The target is a DUF86 domain-containing protein from Bacteroidota, and the sequence here may be just one domain of it. The binder, an antibody Fv, sits on a mostly helical surface that includes a short loop and mixes hydrophobic, polar and charged side chains.

Target: MKRNLGDRERLLHILEAIENIESFLESIDFDEFIGSKLHRAATERQLEIIGEATAAISDELKAKYAEVEWQPIKRFRNIIVHEYFGISIQILWGVVQKELPILKAQIQQIIKDLN

Starting Fv: VH: QVQLQESGPGLVKPSETLSLTCTVSGGSSSNGYLFWGWIRQPPGKGLEWIGSILDASVPTYNPSLKSRVTISVDTSKNQFSLKMNSMTAADTAVYYCARFEVDTDSDSSEGPKIDGYYWGQGTLVTVSS VL: QSALTQPPSVSGAPGQRVAISCTGSSANNGEYGGVHWYQQLPRTAPKLLIYGNNQRLSGVPDRFSGSQSGTSASLVITGLQPEDEADYFCQSYDYSGQGRVFGTGTKVTVL

Predicted starting complex, target first:
Amino acid sequence: MKRNLGDRERLLHILEAIENIESFLESIDFDEFIGSKLHRAATERQLEIIGEATAAISDELKAKYAEVEWQPIKRFRNIIVHEYFGISIQILWGVVQKELPILKAQIQQIIKDLN
Amino acid sequence: QVQLQESGPGLVKPSETLSLTCTVSGGSSSNGYLFWGWIRQPPGKGLEWIGSILDASVPTYNPSLKSRVTISVDTSKNQFSLKMNSMTAADTAVYYCARFEVDTDSDSSEGPKIDGYYWGQGTLVTVSS
Amino acid sequence: QSALTQPPSVSGAPGQRVAISCTGSSANNGEYGGVHWYQQLPRTAPKLLIYGNNQRLSGVPDRFSGSQSGTSASLVITGLQPEDEADYFCQSYDYSGQGRVFGTGTKVTVL
Repeated sequence: MKRNLGDRERLLHILEAIENIESFLESIDFDEFIGSKLHRAATERQLEIIGEATAAISDELKAKYAEVEWQPIKRFRNIIVHEYFGISIQILWGVVQKELPILKAQIQQIIKDLN
Repeated sequence: QVQLQESGPGLVKPSETLSLTCTVSGGSSSNGYLFWGWIRQPPGKGLEWIGSILDASVPTYNPSLKSRVTISVDTSKNQFSLKMNSMTAADTAVYYCARFEVDTDSDSSEGPKIDGYYWGQGTLVTVSS
Repeated sequence: QSALTQPPSVSGAPGQRVAISCTGSSANNGEYGGVHWYQQLPRTAPKLLIYGNNQRLSGVPDRFSGSQSGTSASLVITGLQPEDEADYFCQSYDYSGQGRVFGTGTKVTVL
């Protein structure tokens, strides 16, 4: 199924990007995250990749799994590029710690269903 | 409409712990982000951030105060708390709580908007023996 | 030590223009997230006027405007009114680890 191959590859890219963030931040607490431009930039880049890949998923698959947030790209960009009162760093950390585990589980289930 | 009210002792002895509570009434839900903050202002002086917390999860603190400050949210009571250990006369100030609502729209290219920016009235805390 | 520097005071007659500068040091120059401006009327809590350099909150008169260039930001009040007599604070985020920092404050006097 050529349509499924395109979506499956994008789902694998999303999963890989989440796992990269998990690896980058494995031993990093929030204070260390604030003080490390390197860890923030690496995390921001992976979030951009997730946003691009989710935007490219077919409308058919998005409709089947409507509970998933498929269009985070503008939200992630808004978080990354618009800093209000230092809020974007706290939001970025919250995305990583609370939102990405939910997305990861959803993506893993979809990959399993496609097999 | 959202309203914030600080409560706690107005007088604290040196070396003791300050405990303040900010109670929130009203409000609306959104898909945005909710930040809570404590700010203080010594009489006749400027403003100083004490710390903030995102959606009852990760607090951040002014590094100069971090060793003696704890902030937390009790979501069941809609309350935001400050504890500050080892109070000294230099900690005499008006203490404010504040709440920010940042509405991030995933379909917008204009960026997030500040929505629901509120301060409490402030409460004077005097540190005196 | 990373307060944003503001003039201690500025003054103007009703109808005139005043400008308040806010100068960052080190990593708190407002390039990321912008500079924010608060008004504090006597014996009241501060209130936000402008965020992200130039975005006015709802209900803030058009005579208040903000801008940022390099390491400096400015709040401009045109058509100065007696009710504008207050303390004004800028605020930014310090990425070197100090977090949210306020300016030193400027008292605006209406003559």

All structures and binding effects here come from prediction, with nothing measured at the bench. Numbering runs sequentially along each chain, and binder residues are marked VH or VL.

## Variant 1: VH V58I

VH Val58, in CDR-H2, rests against the target's Phe30 and Trp93. Swapping it for isoleucine is predicted to improve binding, and this becomes the working design. VH Ile58 packs against target Lys98 and makes a backbone hydrogen bond to Gln90. The extra carbon probably helps it reach along this helix.

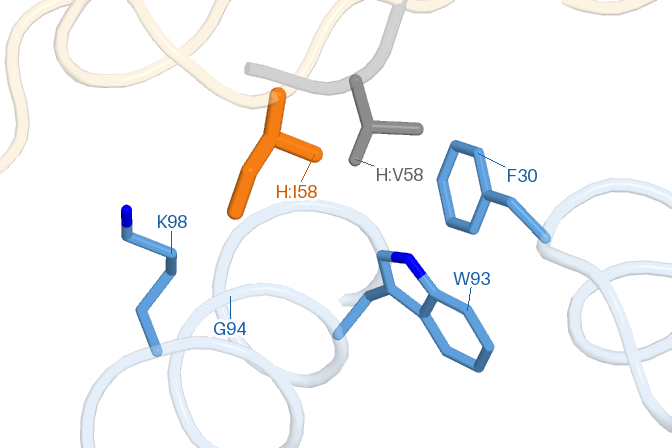
VH V58I near target Phe30, Trp93, Gly94 and Lys98, with the old side chain gray, the new one orange and target residues blue. Each close-up shows one of several predicted models, with close polar atoms joined by dashes; some don't hold up in repeat predictions, and the text doesn't count them.

## Variant 2: VH S108D

VH Ser108, in CDR-H3, has no lasting target contact. With aspartate there, predicted binding is essentially unchanged, so serine stays. The new side chain only grazes target Asn78, apparently leaving its charge without a partner.

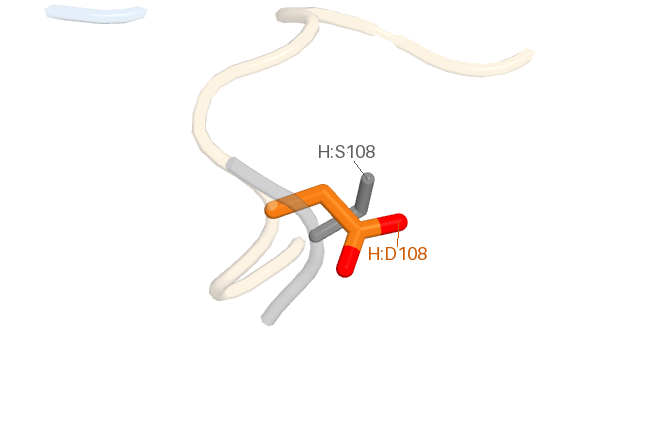
VH S108D, with no target residue close enough to draw.

## Variant 3: VH S57D

VH Ser57, in CDR-H2, brushes target Lys98. The aspartate variant underperforms in silico and is dropped. A salt bridge might seem plausible, but no reliable pose emerges, so the contacts offer no explanation.

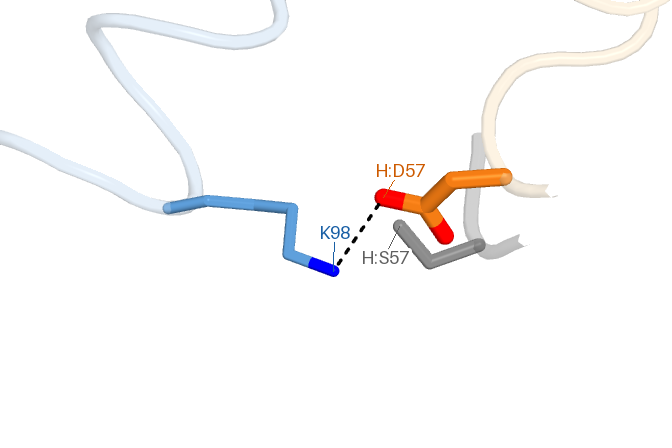
VH S57D beside target Lys98.

## Variant 4: VH G111I, VL V35Y

VH Gly111 lightly touches target Asn78, His82 and Tyr84, while VL Val35 skims Phe85. Together, the swaps are predicted to impair binding and are discarded. The pose is uncertain. Both add bulk, so crowding is possible, but neither can be singled out.

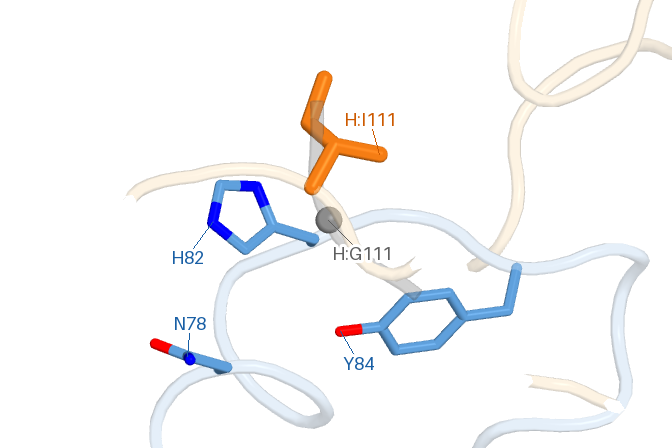
VH G111I with target Asn78, His82 and Tyr84.

## Variant 5: VH T60S, VL Y32R, VL G34P

VH Thr60 packs against target Phe30 and Gln90. In CDR-L1, VL Tyr32 leans on Glu83, and VL Gly34 grazes Glu83 and Phe85. The modelled interface improves, and all three swaps enter the working design.

VH Ser60 keeps the same partners, VL Arg32 has no stable contact, and VL Pro34 packs against target Glu83 and Tyr84. VH Ile58 also picks up Trp93. Proline may stiffen its loop while adding contact surface, though the credit belongs to the set.

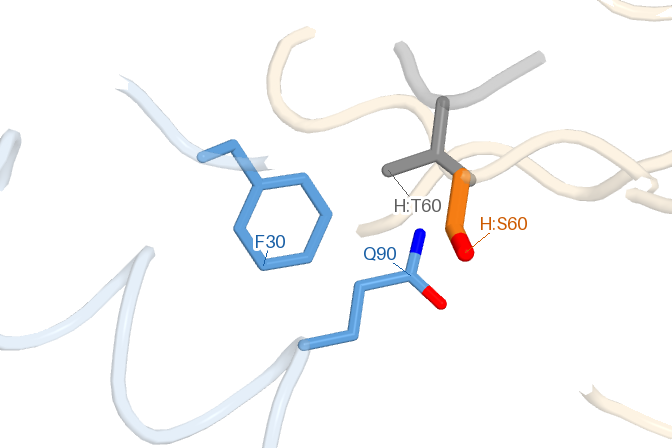
VH T60S with target Phe30 and Gln90.

## Variant 6: VH T104L, VL L57R

VH Thr104, in CDR-H3, makes a backbone hydrogen bond to target Asn78, while VL Leu57 has no steady partner. Predicted binding holds level, and neither swap is kept. VH Leu104 trades that bond for packing against Arg75 and Ile79, perhaps an even exchange. VL Arg57 stays unengaged.

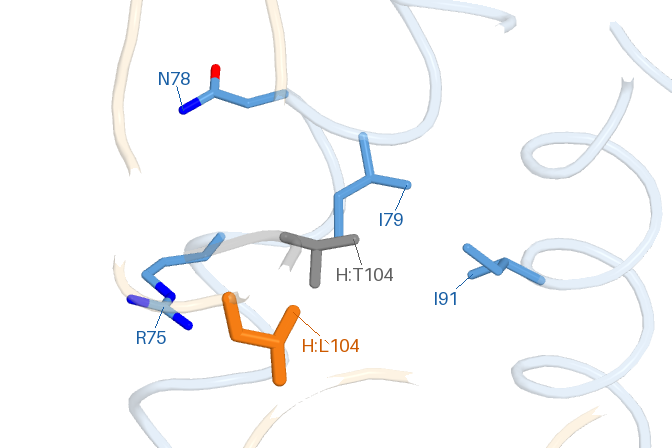
VH T104L among target Arg75, Asn78, Ile79 and Ile91.

## Variant 7: VH T104L, VH E110D, VL R100N

Again VH Thr104 starts out bonded to target Asn78. VH Glu110 brushes His82 and Tyr84, and VL Arg100 packs against Phe85 while hydrogen bonding to its backbone and to Gln90. The variant performs about equally in silico, so the working design stands.

VH Leu104 meets target Ile79, and VH Asp110 gains a backbone hydrogen bond to Tyr84. The shorter VL Asn100 holds Phe85 but loses Gln90. Gains and losses may cancel.

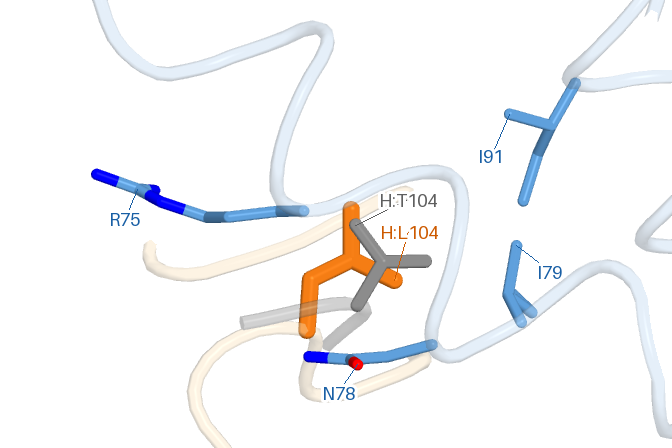
VH T104L, one of this variant's swaps, with target Arg75, Asn78, Ile79 and Ile91.

## Variant 8: VH Y33D, VL Y95R

VH Tyr33 hydrogen bonds to target Arg75 and Glu99 and packs against Ile91. VL Tyr95 bonds to Glu83 and lies against Ile89. The modelled interface deteriorates sharply, and the pair is rejected. No dependable pose remains. Charged residues probably cannot replace rings that supply both packing and hydrogen bonds, though either swap could be responsible.

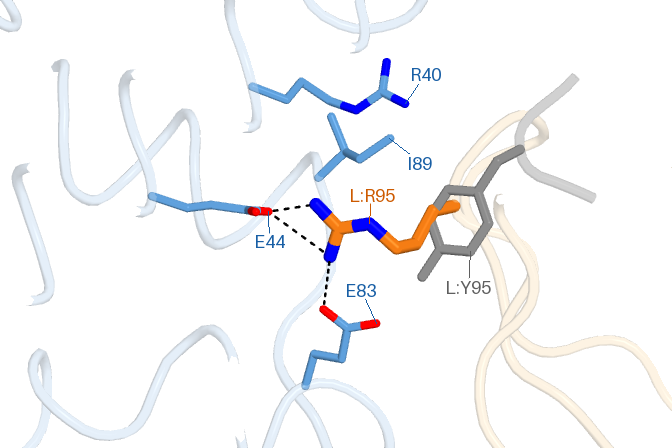
VL Y95R with target Arg40, Glu44, Glu83 and Ile89.

## Variant 9: VH Y33F, VL H36Y

VH Tyr33 links target Arg75, Glu99 and Ile91, while VL His36 packs against Tyr84 and Phe85 and bonds to the Phe85 backbone. This pair underperforms in silico and is left behind.

VH Phe33 keeps target Ile91 but has no hydroxyl for Arg75 and Glu99. VL Tyr36 touches Ile87 in place of its old partners. Lost hydrogen bonds on either chain could explain the decline.

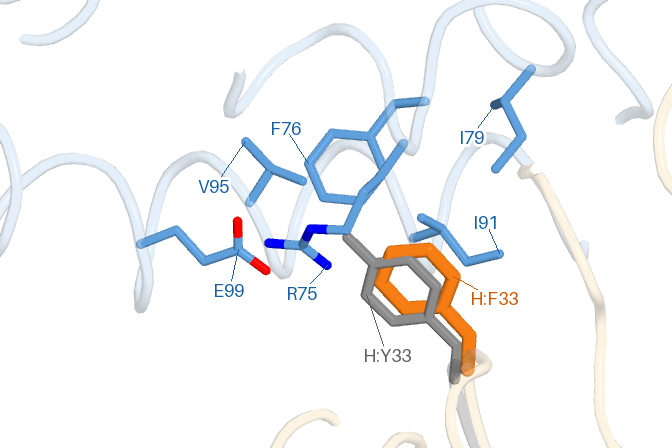
VH Y33F with target Arg75, Ile79, Ile91 and Glu99.

## Variant 10: VH I58S, VL E31K, VL Y51V

VH Ile58 covers target Trp93, Gly94 and Lys98, with a backbone bond to Gln90. VL Glu31 forms salt bridges with Lys37 and Arg40, and framework residue VL Tyr51 packs against Tyr84 and Phe85. The combination is predicted to impair binding severely and is dropped.

The model cannot place this variant confidently. It removes packing surface and puts a positive charge beside a basic patch, and any of these changes could contribute.

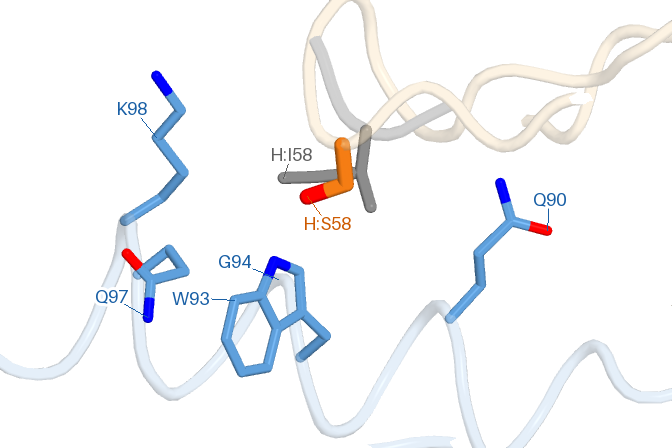
VH I58S with target Gln90, Trp93, Gly94 and Lys98.

## Variant 11: VH G32R, VH F100K

VH Gly32, in CDR-H1, has no regular contact, and VH Phe100, in CDR-H3, packs against target Ile87. The variant outperforms the working design in silico and replaces it.

VH Arg32 forms a salt bridge with target Glu69 and lies against Arg75 despite their like charges. VH Lys100 has no steady partner, while VH Pro112 now meets Ile87 and VH Gly111 makes a backbone bond to Asn78. The salt bridge and the resettled loop could both help, and the swaps are not tested apart.

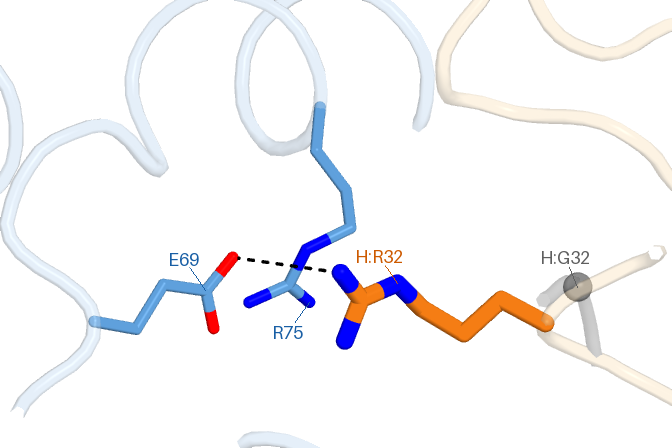
VH G32R with target Glu69 and Arg75.

## Variant 12: VH I114Y

VH Ile114, in CDR-H3, sits against target Ile87. Tyrosine here is predicted to impair binding greatly, so isoleucine stays. The ring hardly reaches Ile87, VH Pro112 loses that residue too, and the contacts of VH Gly111 with Asn78 and VL Tyr51 with Tyr84 disappear. A bulky aromatic seems to disturb a snug aliphatic fit.

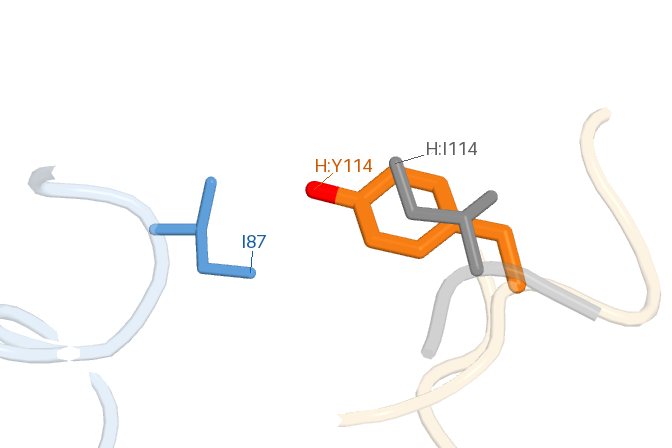
VH I114Y beside target Ile87.

## Variant 13: VH I58N, VL P34S, VL Y51L

VH Ile58 lies along the target helix from Gln90 to Lys98. VL Pro34 contacts Glu83 and Tyr84, and VL Tyr51 contacts Tyr84 and Ile87. With these swaps the modelled interface deteriorates badly, and none is kept. No trustworthy pose results. Thinner packing on both chains is a reasonable guess, with the blame unassigned.

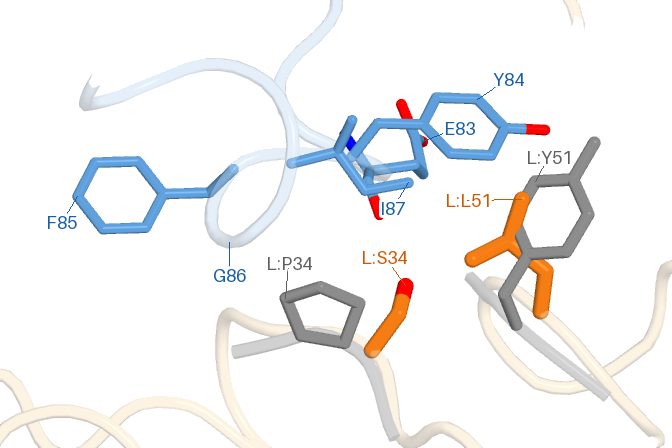
VL P34S and Y51L, laid onto the earlier design's pose, with target residues Glu83 through Ile87.

## Variant 14: VH D105N

VH Asp105 only skims target Lys74, Arg75 and Asn78. Removing its charge leaves predicted binding about where it was, and aspartate is retained. VH Asn105 makes a backbone bond to Lys74 and packs against Arg75, but VH Arg32 loses Glu69 and Arg75, which may offset the gain.

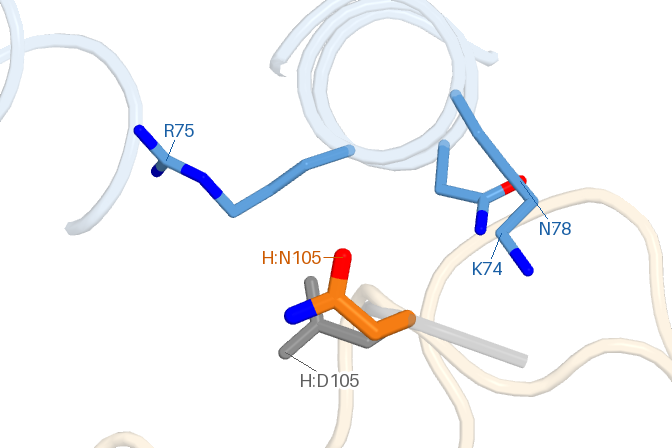
VH D105N with target Lys74, Arg75 and Asn78.

## Variant 15: VH I58H

VH Ile58 spans target Trp93, Gly94 and Lys98 and bonds through the backbone to Gln90. Histidine underperforms by a wide margin in silico and is rejected. Of those partners it keeps only Trp93. This lone swap suggests that a flat, polar ring fits the helix surface poorly compared with a branched aliphatic chain.

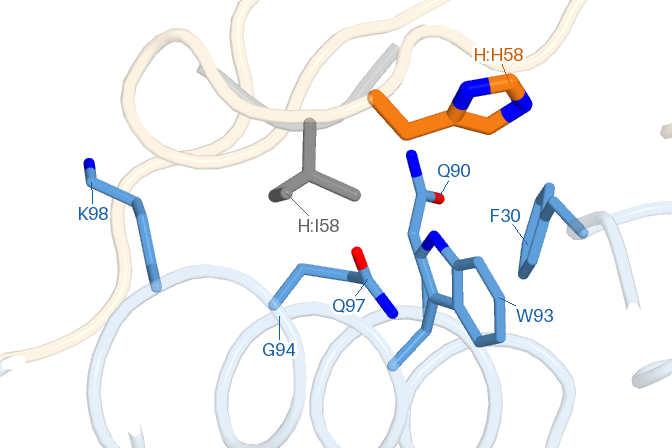
VH I58H with target Phe30, Gln90, Trp93, Gly94 and Lys98.

## Variant 16: VH T104L

VH Thr104 now packs against target Ile79 alongside its backbone bond to Asn78. On its own, leucine is predicted to impair binding, so threonine remains.

VH Leu104 keeps both partners and adds target Arg75 and Ile91, but VH Gly111 loses Asn78, and VH Pro112 and Ile114 lose Ile87. It may displace the rest of CDR-H3. Its neutral showings came with other swaps and before variant 11, so context probably matters.

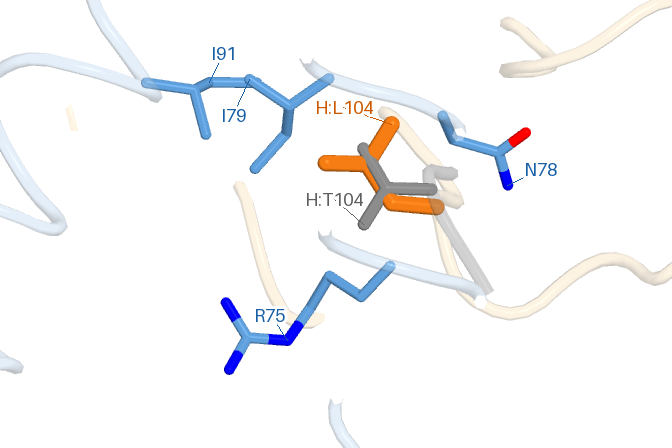
VH T104L as a single swap, with target Arg75, Asn78, Ile79 and Ile91.

## Variant 17: VH T104L, VL R100N

VH Thr104 contacts target Asn78 and Ile79, while VL Arg100 hydrogen bonds to Gln90 and the Gly86 backbone. The modelled interface deteriorates, and both swaps are discarded.

VH Leu104 again adds target Arg75 and Ile91, while VL Asn100 has no lasting contact. VH Ile114 loses Ile87, and VL Tyr51 loses both Tyr84 and Ile87. Leucine alone is already unfavorable, so the asparagine's share is unclear.

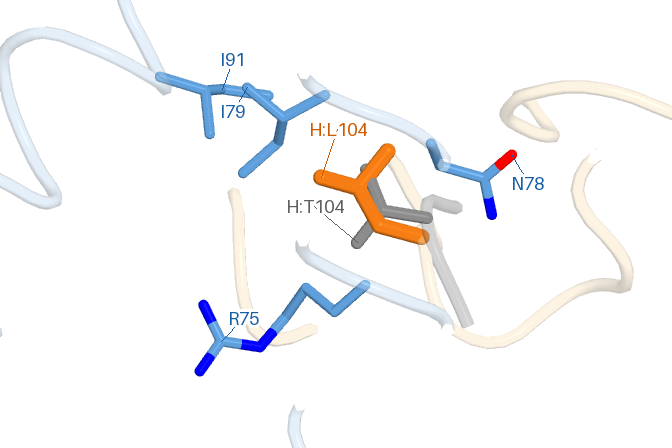
VH T104L, from the pairing with VL R100N, near target Arg75, Asn78, Ile79 and Ile91.

## The resulting design

The best design is variant 11, carrying VH G32R, V58I, T60S and F100K with VL Y32R and G34P. It far outperforms the starting Fv in silico, although its predicted interface is only moderately confident.

Final Fv: VH: QVQLQESGPGLVKPSETLSLTCTVSGGSSSNRYLFWGWIRQPPGKGLEWIGSILDASIPSYNPSLKSRVTISVDTSKNQFSLKMNSMTAADTAVYYCARKEVDTDSDSSEGPKIDGYYWGQGTLVTVSS VL: QSALTQPPSVSGAPGQRVAISCTGSSANNGERGPVHWYQQLPRTAPKLLIYGNNQRLSGVPDRFSGSQSGTSASLVITGLQPEDEADYFCQSYDYSGQGRVFGTGTKVTVL

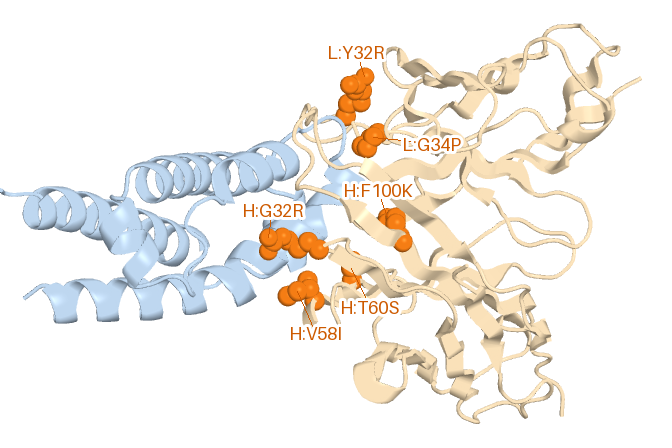
The final complex, with the target pale blue, the binder pale orange and side chains that differ from the start as orange spheres.

## What this target wants

The predictions favor branched aliphatic side chains at two places: isoleucine at VH 58, over target Trp93, Gly94 and Lys98, and isoleucine at VH 114, against Ile87. Single swaps support both.

Evidence elsewhere comes largely from combined swaps and modelled contacts. It favors tyrosine at VH 33, offering a ring to target Ile91 and a hydroxyl to Arg75 and Glu99. Target Tyr84 suits ring packing from VL Pro34 and Tyr51, and Gln90 takes hydrogen bonds from VH Ser52 and VL Arg100. Around the rim, charges pair up: VH Arg32 with Glu69, VH Lys66 with Asp31, VH Asp107 with Lys74, and VL Glu31 with Arg40.

The predictions disfavor histidine at VH 58, tyrosine at VH 114, aspartate at VH 57 and, in the final setting, leucine for the smaller VH Thr104. Above all, avoid adding local contact at the expense of the surrounding loop's hold on target Ile87.